Scientist: The target is a sugar ABC transporter from Gammaproteobacteria: MLYIVECSYNDPGSEDEWNKFYSEEKLPALVSVPGFSSSQRFRAIKPGCPAYLAIHTIKDADVLTSDDYRQEGGGHFSFGQAYITDWHRNLYECEGPAPGISSNEILAVSIWPIGFLETELGCQVLKMQAVGLNKSPEHRVIYVLTRENASLLAEIPEVYLYEALTPQLQSPVKGPQRGGLQNYA

The starting minibinder is: MSEPERIAMEMFDEITRLARAGLITLQEAALLVKYVQEWPQYALYVESGMTPEEAEEAVRRRNDPNYAR

Modelled complex:
Amino acid sequence: MLYIVECSYNDPGSEDEWNKFYSEEKLPALVSVPGFSSSQRFRAIKPGCPAYLAIHTIKDADVLTSDDYRQEGGGHFSFGQAYITDWHRNLYECEGPAPGISSNEILAVSIWPIGFLETELGCQVLKMQAVGLNKSPEHRVIYVLTRENASLLAEIPEVYLYEALTPQLQSPVKGPQRGGLQNYA
Amino acid sequence: MSEPERIAMEMFDEITRLARAGLITLQEAALLVKYVQEWPQYALYVESGMTPEEAEEAVRRRNDPNYAR
């Protein structure tokens, strides 16, 4: 299941500090919550969407109502909250974890499948259906592209392009749920 | 899904077939995807009573990030 958080930030004077806080403190704290597998932050390089996007791979929706999620700062920003705009969240069902995006790659997000990207470019693809929170958009497809290939999409409306702000962080808790301390009630 | 959205999905599949067959370039495929993606909203506007010209303008406004401001 993917948990996707989008927002913009409307104070240029503190935006760099807020990005540093989000990338270096908040994101690592969130990915350490039981039921999170990975987290990565992105910045939009194309207008028409919130400027910032975070993608988390999570076990299920119950993670977001857990005490651990709240304690690690989930659902709010302790820094810069007054300047957060366009904040919304979606839960998506999909067949795999979020792909990790390298600094050489572009994350493309579309409401529609763009099948020739799969067949002609051989890129990673993840199809998603909204199941919780805002549920808008109801369907999304993620493509992992080179910067060169992403340029094909620059003029397509409602296809958004992002560069990674962080590496994909992995949960410090490893492996299947066999015998882990996180399996106790 | 709506009937226009279903037709758009069929058109996306055809664009993929043409690109795979080498009958269109990747740049041409991307341009066609742009137009097919815009078509369902255009069709809904016409169905709601807009003229074709009004619907084209409404789609252009919806897709222009400067209009979203």
């Amino acid at each position: 299941m993917l948990y996707i958080v989008e927002c913009s930030y409307n104070d240029p004077g503190s935006e760099d500090e807020w990005n540093k806080f989000y990338s270096e403190e908040k994101l690592p704290a969130l990915v350490s919550v039981p039921g999170f597998s990975s987290s990565q932050r992105f910045r939009a390089i194309k207008p028409g969407c919130p400027a910032y996007l975070a993608i988390h791979t999570i076990k299920d929706a119950d993670v977001l109502t857990s005490d651990d999620y709240r304690q690690e700062g989930g659902g709010h920003f302790s820094f810069g909250q007054a300047y957060i705009t366009d904040w919304h969240r979606n839960l998506y069902e999909c067949e795999g974890p979020a792909p990790g995006i390298s600094s050489n790659e572009i994350l493309a997000v579309s409401i529609w499948p763009i099948g020739f990207l799969e067949t002609e470019l051989g890129c990673q693809v993840l199809k998603m259906q909204a199941v919780g929170l805002n549920k808008s958009p109801e369907h999304r497809v993620i493509y992992v592209l080179t910067r060169e290939n992403a340029s094909l999409l620059a003029e397509i409306p409602e296809v958004y392009l992002y560069e990674a702000l962080t590496p994909q962080l992995q949960s410090p808790v490893k492996g299947p749920q066999r015998g882990g301390l996180q399996n106790y009630a | 899904m709506s009937e226009p959205e279903r037709i758009a999905m069929e058109m996306f599949d055809e664009i993929t077939r043409l690109a795979r067959a080498g009958l269109i370039t990747l740049q041409e495929a991307a341009l066609l995807v742009k137009y097919v993606q815009e078509w369902p909203q255009y069709a809904l506007y016409v169905e709601s009573g807009m003229t074709p010209e009004e619907a084209e303008e409404a789609v252009r406004r919806r897709n222009d990030p400067n209009y979203a401001r």

Colleague: All structures and outcomes here are computed predictions, not laboratory measurements.

Scientist: Is complex formation favoured or disfavoured by the binder mutation N63F?

Colleague: Neither; predicted formation is about the same. Asn63, in binder helix 3, rests against target Pro157. Phenylalanine keeps that contact and reaches target Glu158, but binder Glu38 loses its contact with Pro157, so the changes may cancel. The starting design remains the current lead.

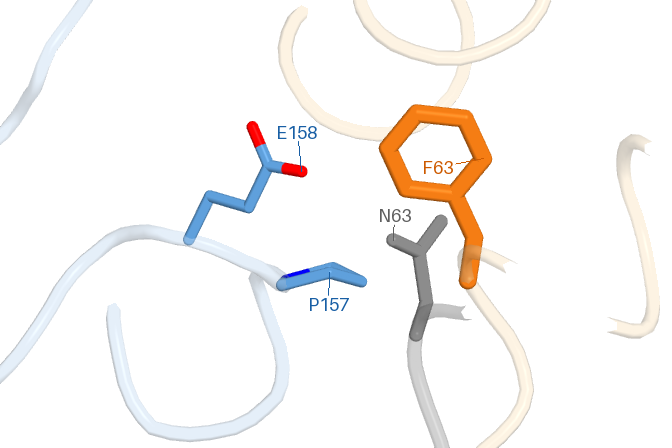
N63F beside target Pro157 and Glu158, with the old side chain gray, the new one orange and target residues blue. Only one of the repeated predictions is pictured each time, with dashes for its possible hydrogen bonds; the text follows the consensus of the predictions, so the two can differ.

Scientist: Would you rate Q27M as positive, negative or null for affinity?

Colleague: Null, by the prediction, so Gln27 stays. At this helix 2 position, both side chains lie against target Leu152. Methionine is similarly long and flexible, which may let it stand in for glutamine.

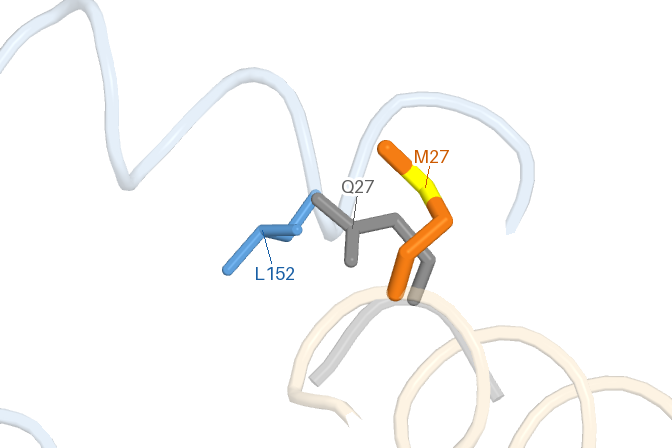
Q27M beside target Leu152.

Scientist: What does F12R do to binding?

Colleague: It enhances predicted binding, and this design becomes the current lead. In helix 1, arginine lies against target Trp112, as phenylalanine does. Binder Gln37 gains contact with target Pro157, while binder Met9 and Leu26 lose target Trp112 and Phe116 respectively. A positive charge over tryptophan's ring can make a cation–pi interaction, which might explain the gain.

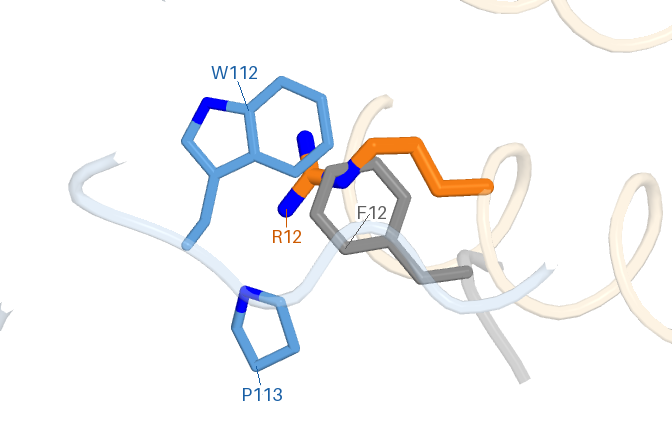
F12R with target Trp112 and Pro113.

Scientist: Does adding R6K make the association less stable?

Colleague: No, modelled stability is about the same. Neither positively charged residue makes a lasting target contact from this part of helix 1, and Arg6 stays.

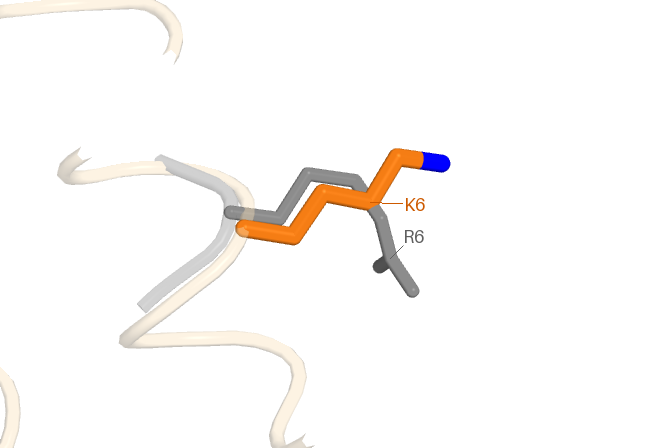
R6K, with no target residue close enough to draw.

Scientist: Would you expect P52E to destabilise the complex?

Colleague: No, its predicted stability hardly moves. Position 52, in helix 3, has no consistent contact with the target as either proline or glutamate. The mutation is not carried forward.

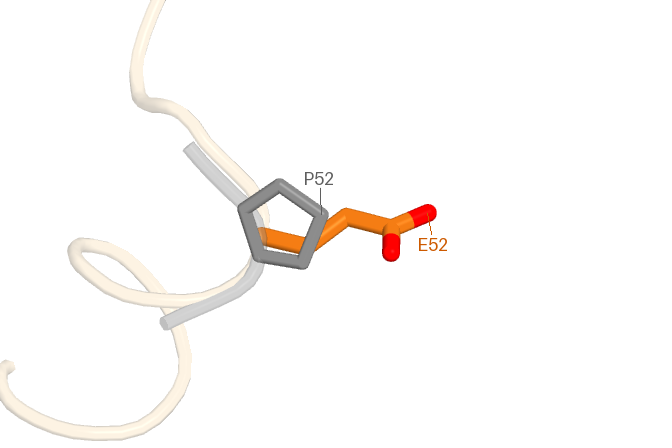
P52E, with no target residue near enough to show.

Scientist: Does Q27F favour or disfavour complex formation?

Colleague: It strongly disfavours it in the prediction and is dropped. Gln27 touches target Leu152, but with phenylalanine the binder cannot be placed reliably. Since methionine is tolerated, the rigid, bulky ring is a likelier problem than hydrophobicity.

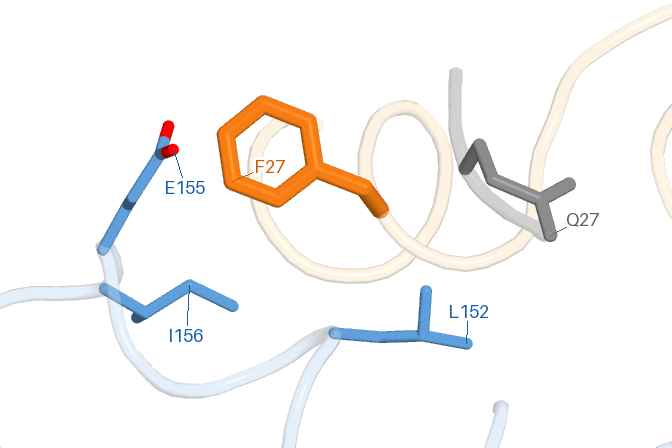
Q27F with target Leu152, Glu155 and Ile156.

Scientist: Is Q41Y positive, negative or null for affinity?

Colleague: Null is the expectation. Binder Gln41 only grazes target Pro157, whereas tyrosine sits against target Glu158 and hydrogen-bonds to it. Competition from water may leave that bond worth little. The current lead keeps Gln41.

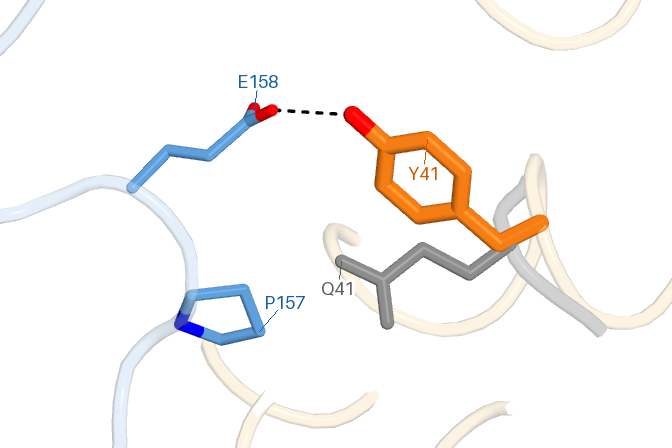
Q41Y beside target Pro157 and Glu158.

Scientist: Explain what Q37F does to binding.

Colleague: It leaves predicted binding essentially unchanged. Gln37, in helix 2, contacts target Trp112 and Pro157, and phenylalanine adds target Ile114, Ile156 and Val159. Binder Leu26 also regains target Phe116, binder Val33 meets Ile114, and binder Gln41 hydrogen-bonds to target Glu158. The ring seems suited to these nonpolar neighbours, so the contacts don't explain the lack of improvement. Gln37 stays.

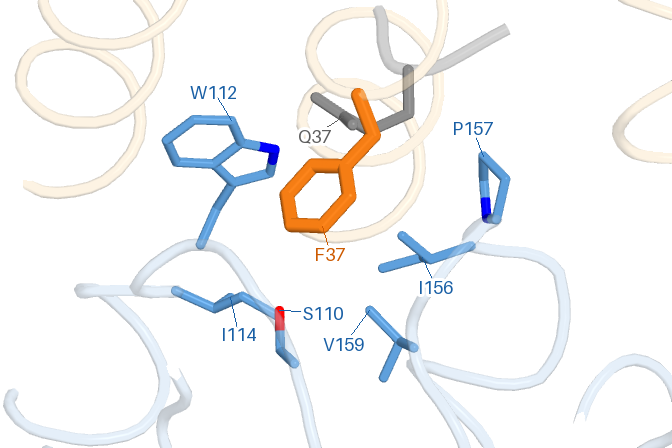
Q37F among target Ser110, Trp112, Ile114, Ile156, Pro157 and Val159.

Scientist: Is the association less stable with A30L?

Colleague: No, computed stability is similar. Both residues reach from helix 2 to target Phe116 and Leu152. With leucine, binder Ile15 and Thr16 gain packing against Phe116, and Thr16 hydrogen-bonds to the backbone of target Gly115, but binder Gln27 loses Leu152. The patch seems to accommodate a larger nonpolar group without net benefit, so Ala30 remains.

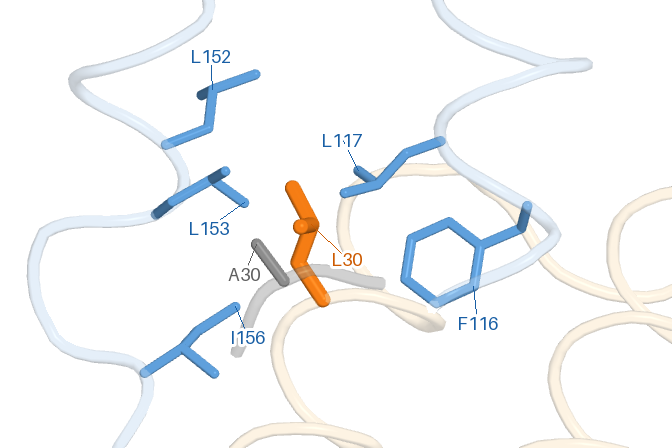
A30L with target Phe116, Leu117, Leu152, Leu153 and Ile156.

Scientist: Would you expect A30K to destabilise the complex?

Colleague: Yes, it is predicted to be greatly destabilised, and the mutation is discarded. Alanine nestles against target Phe116 and Leu152, while the lysine design has no dependable bound arrangement. Because leucine fits, the likely cost is burying a charge among hydrophobic residues, more than size alone.

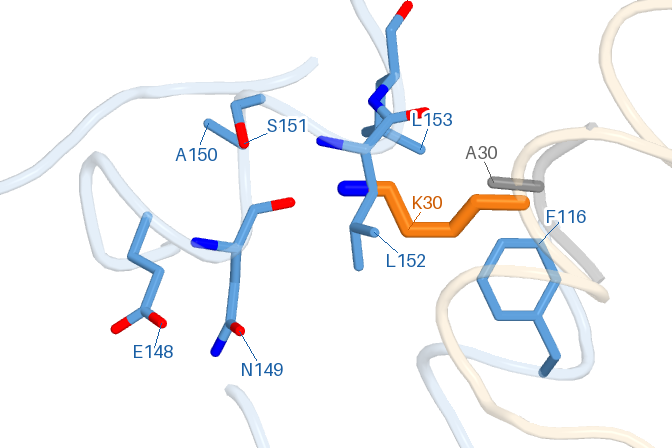
A30K laid onto the earlier design's pose, with target residues including Phe116, Glu148, Leu152 and Leu153.

Scientist: Is complex formation favoured or disfavoured by Q27V?

Colleague: Heavily disfavoured, according to the prediction, so Gln27 and its contact with target Leu152 are retained. The valine design's placement is too uncertain to read contacts from. Valine is short and branches next to the backbone, which suits helices poorly. Taken with methionine and phenylalanine, this suggests the position prefers a flexible, unbranched chain.

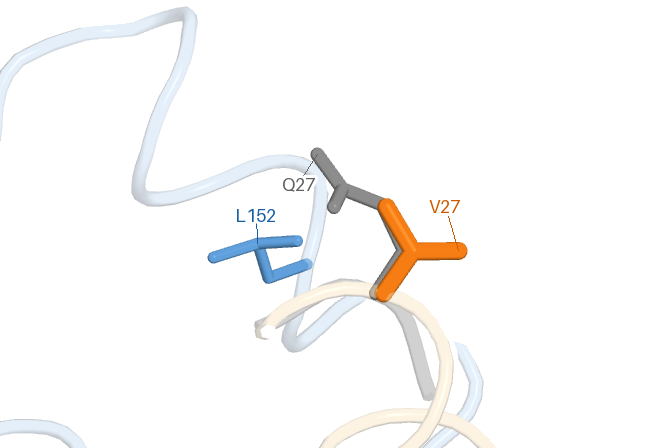
Q27V laid onto the earlier design's pose, beside target Leu152.

Scientist: How would you rate P40L for affinity?

Colleague: Strongly positive in the prediction, and it joins F12R in the current lead. Neither proline nor leucine holds a target contact here, so direct contacts don't explain it. Position 40 lies in helix 2, and proline lacks the backbone hydrogen used in helical hydrogen bonds. Leucine may therefore steady the helix that presents binder Val33, Lys34 and Gln37 to the target.

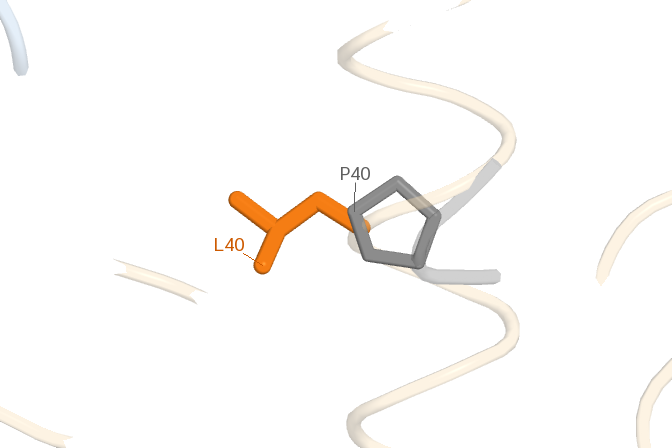
P40L, with no target residue within drawing range.

Scientist: What does R69P do to the binding of that design?

Colleague: It leaves modelled binding much as it is. Position 69 is the binder's terminal residue, in a loop, and neither side chain engages the target consistently. The current lead is unchanged.

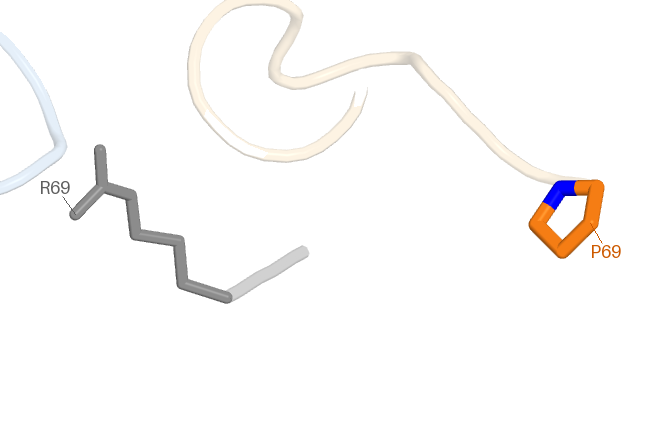
R69P, with the old binder laid onto the new pose and no target residue close enough to draw.

Scientist: Does R69D make the association less stable?

Colleague: No, expected stability is about the same. Aspartate also finds no lasting target partner, so even reversing the charge at this end seems to matter little. Arg69 stays.

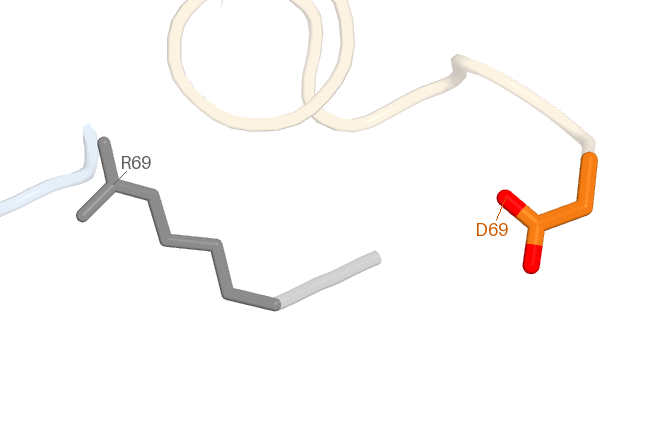
R69D, with the old binder overlaid on the new pose and no target residue near enough to show.

Scientist: Would you expect R20K to destabilise the complex?

Colleague: No, predicted stability stays about level. In the current lead, Arg20 on helix 1 only brushes target Glu120, and lysine does likewise. Keeping both the charge and that marginal contact plausibly changes little, and the mutation is not kept.

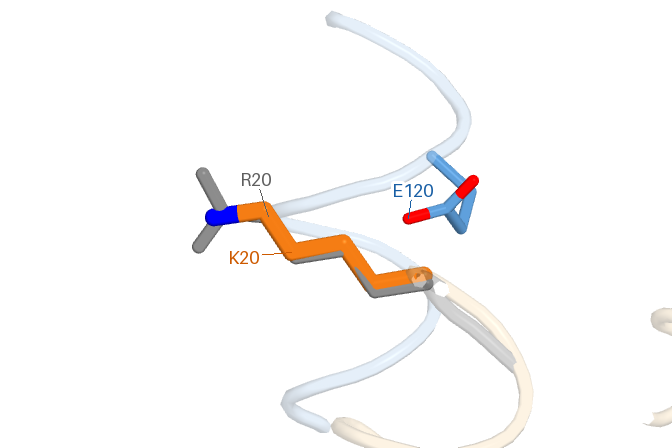
R20K beside target Glu120.

Scientist: Does A29L favour or disfavour complex formation?

Colleague: It is predicted to disfavour it sharply, so Ala29 stays. Both residues meet target Phe116 from helix 2. With leucine, however, binder Thr16 loses its hydrogen bond to the Phe116 backbone and its packing against target Gly115 and Thr119. Binder Arg20 gains packing and a salt bridge with target Glu120, evidently without compensating. The extra bulk may lever the Thr16 region of helix 1 off the target.

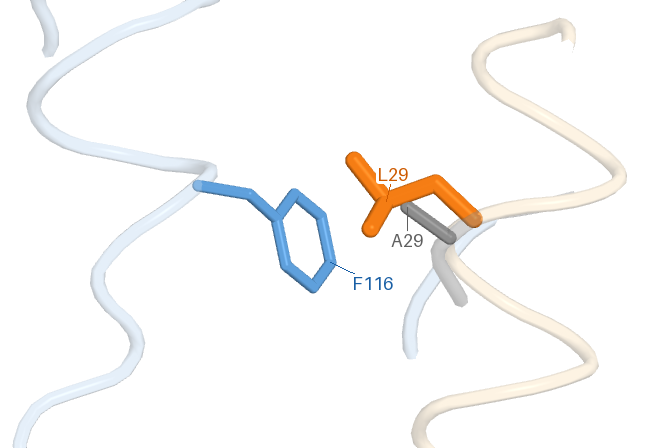
A29L beside target Phe116.

Scientist: Which design is best overall?

Colleague: The one carrying F12R and P40L, which is predicted to bind far better than the start: MSEPERIAMEMRDEITRLARAGLITLQEAALLVKYVQEWLQYALYVESGMTPEEAEEAVRRRNDPNYAR

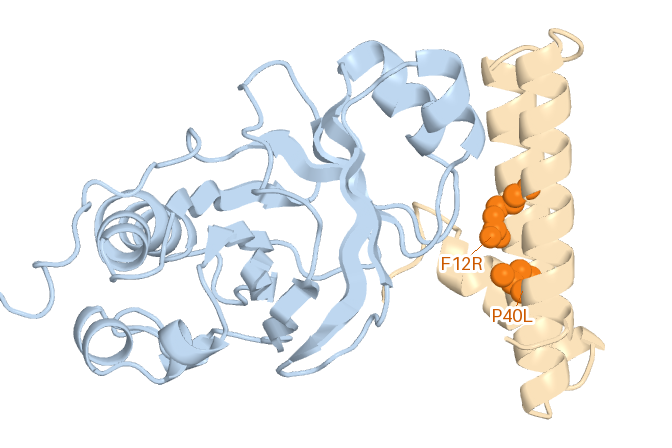
The whole final complex, with the target pale blue, the binder pale orange and the side chains changed by F12R and P40L as orange spheres.

Scientist: So what does this target want from a binder?

Colleague: The predictions favour two helices covering a largely hydrophobic surface formed by target Trp112, Phe116, Leu152, Ile156 and Pro157. On binder helix 1, they prefer Arg12 to phenylalanine against Trp112, and appear to favour keeping Thr16 hydrogen-bonded to the Phe116 backbone.

Binder helix 2 carries most of the interface. It does well with flexible glutamine or methionine at 27, small alanine at 29, and nonpolar alanine or leucine at 30, while 37 accepts glutamine or phenylalanine. Leucine is much preferred to proline at 40, probably for the helix's sake. Binder Leu26, Val33, Lys34 and Glu38 complete that face, although their alternatives are untested. From helix 3, Asn63 touches target Pro157 and Arg62 forms a salt bridge with target Glu158.

The predictions argue against phenylalanine or valine at binder position 27, added bulk at 29 and lysine's charge at 30. Extra contacts alone, as at 37 and 41, bring no computed gain.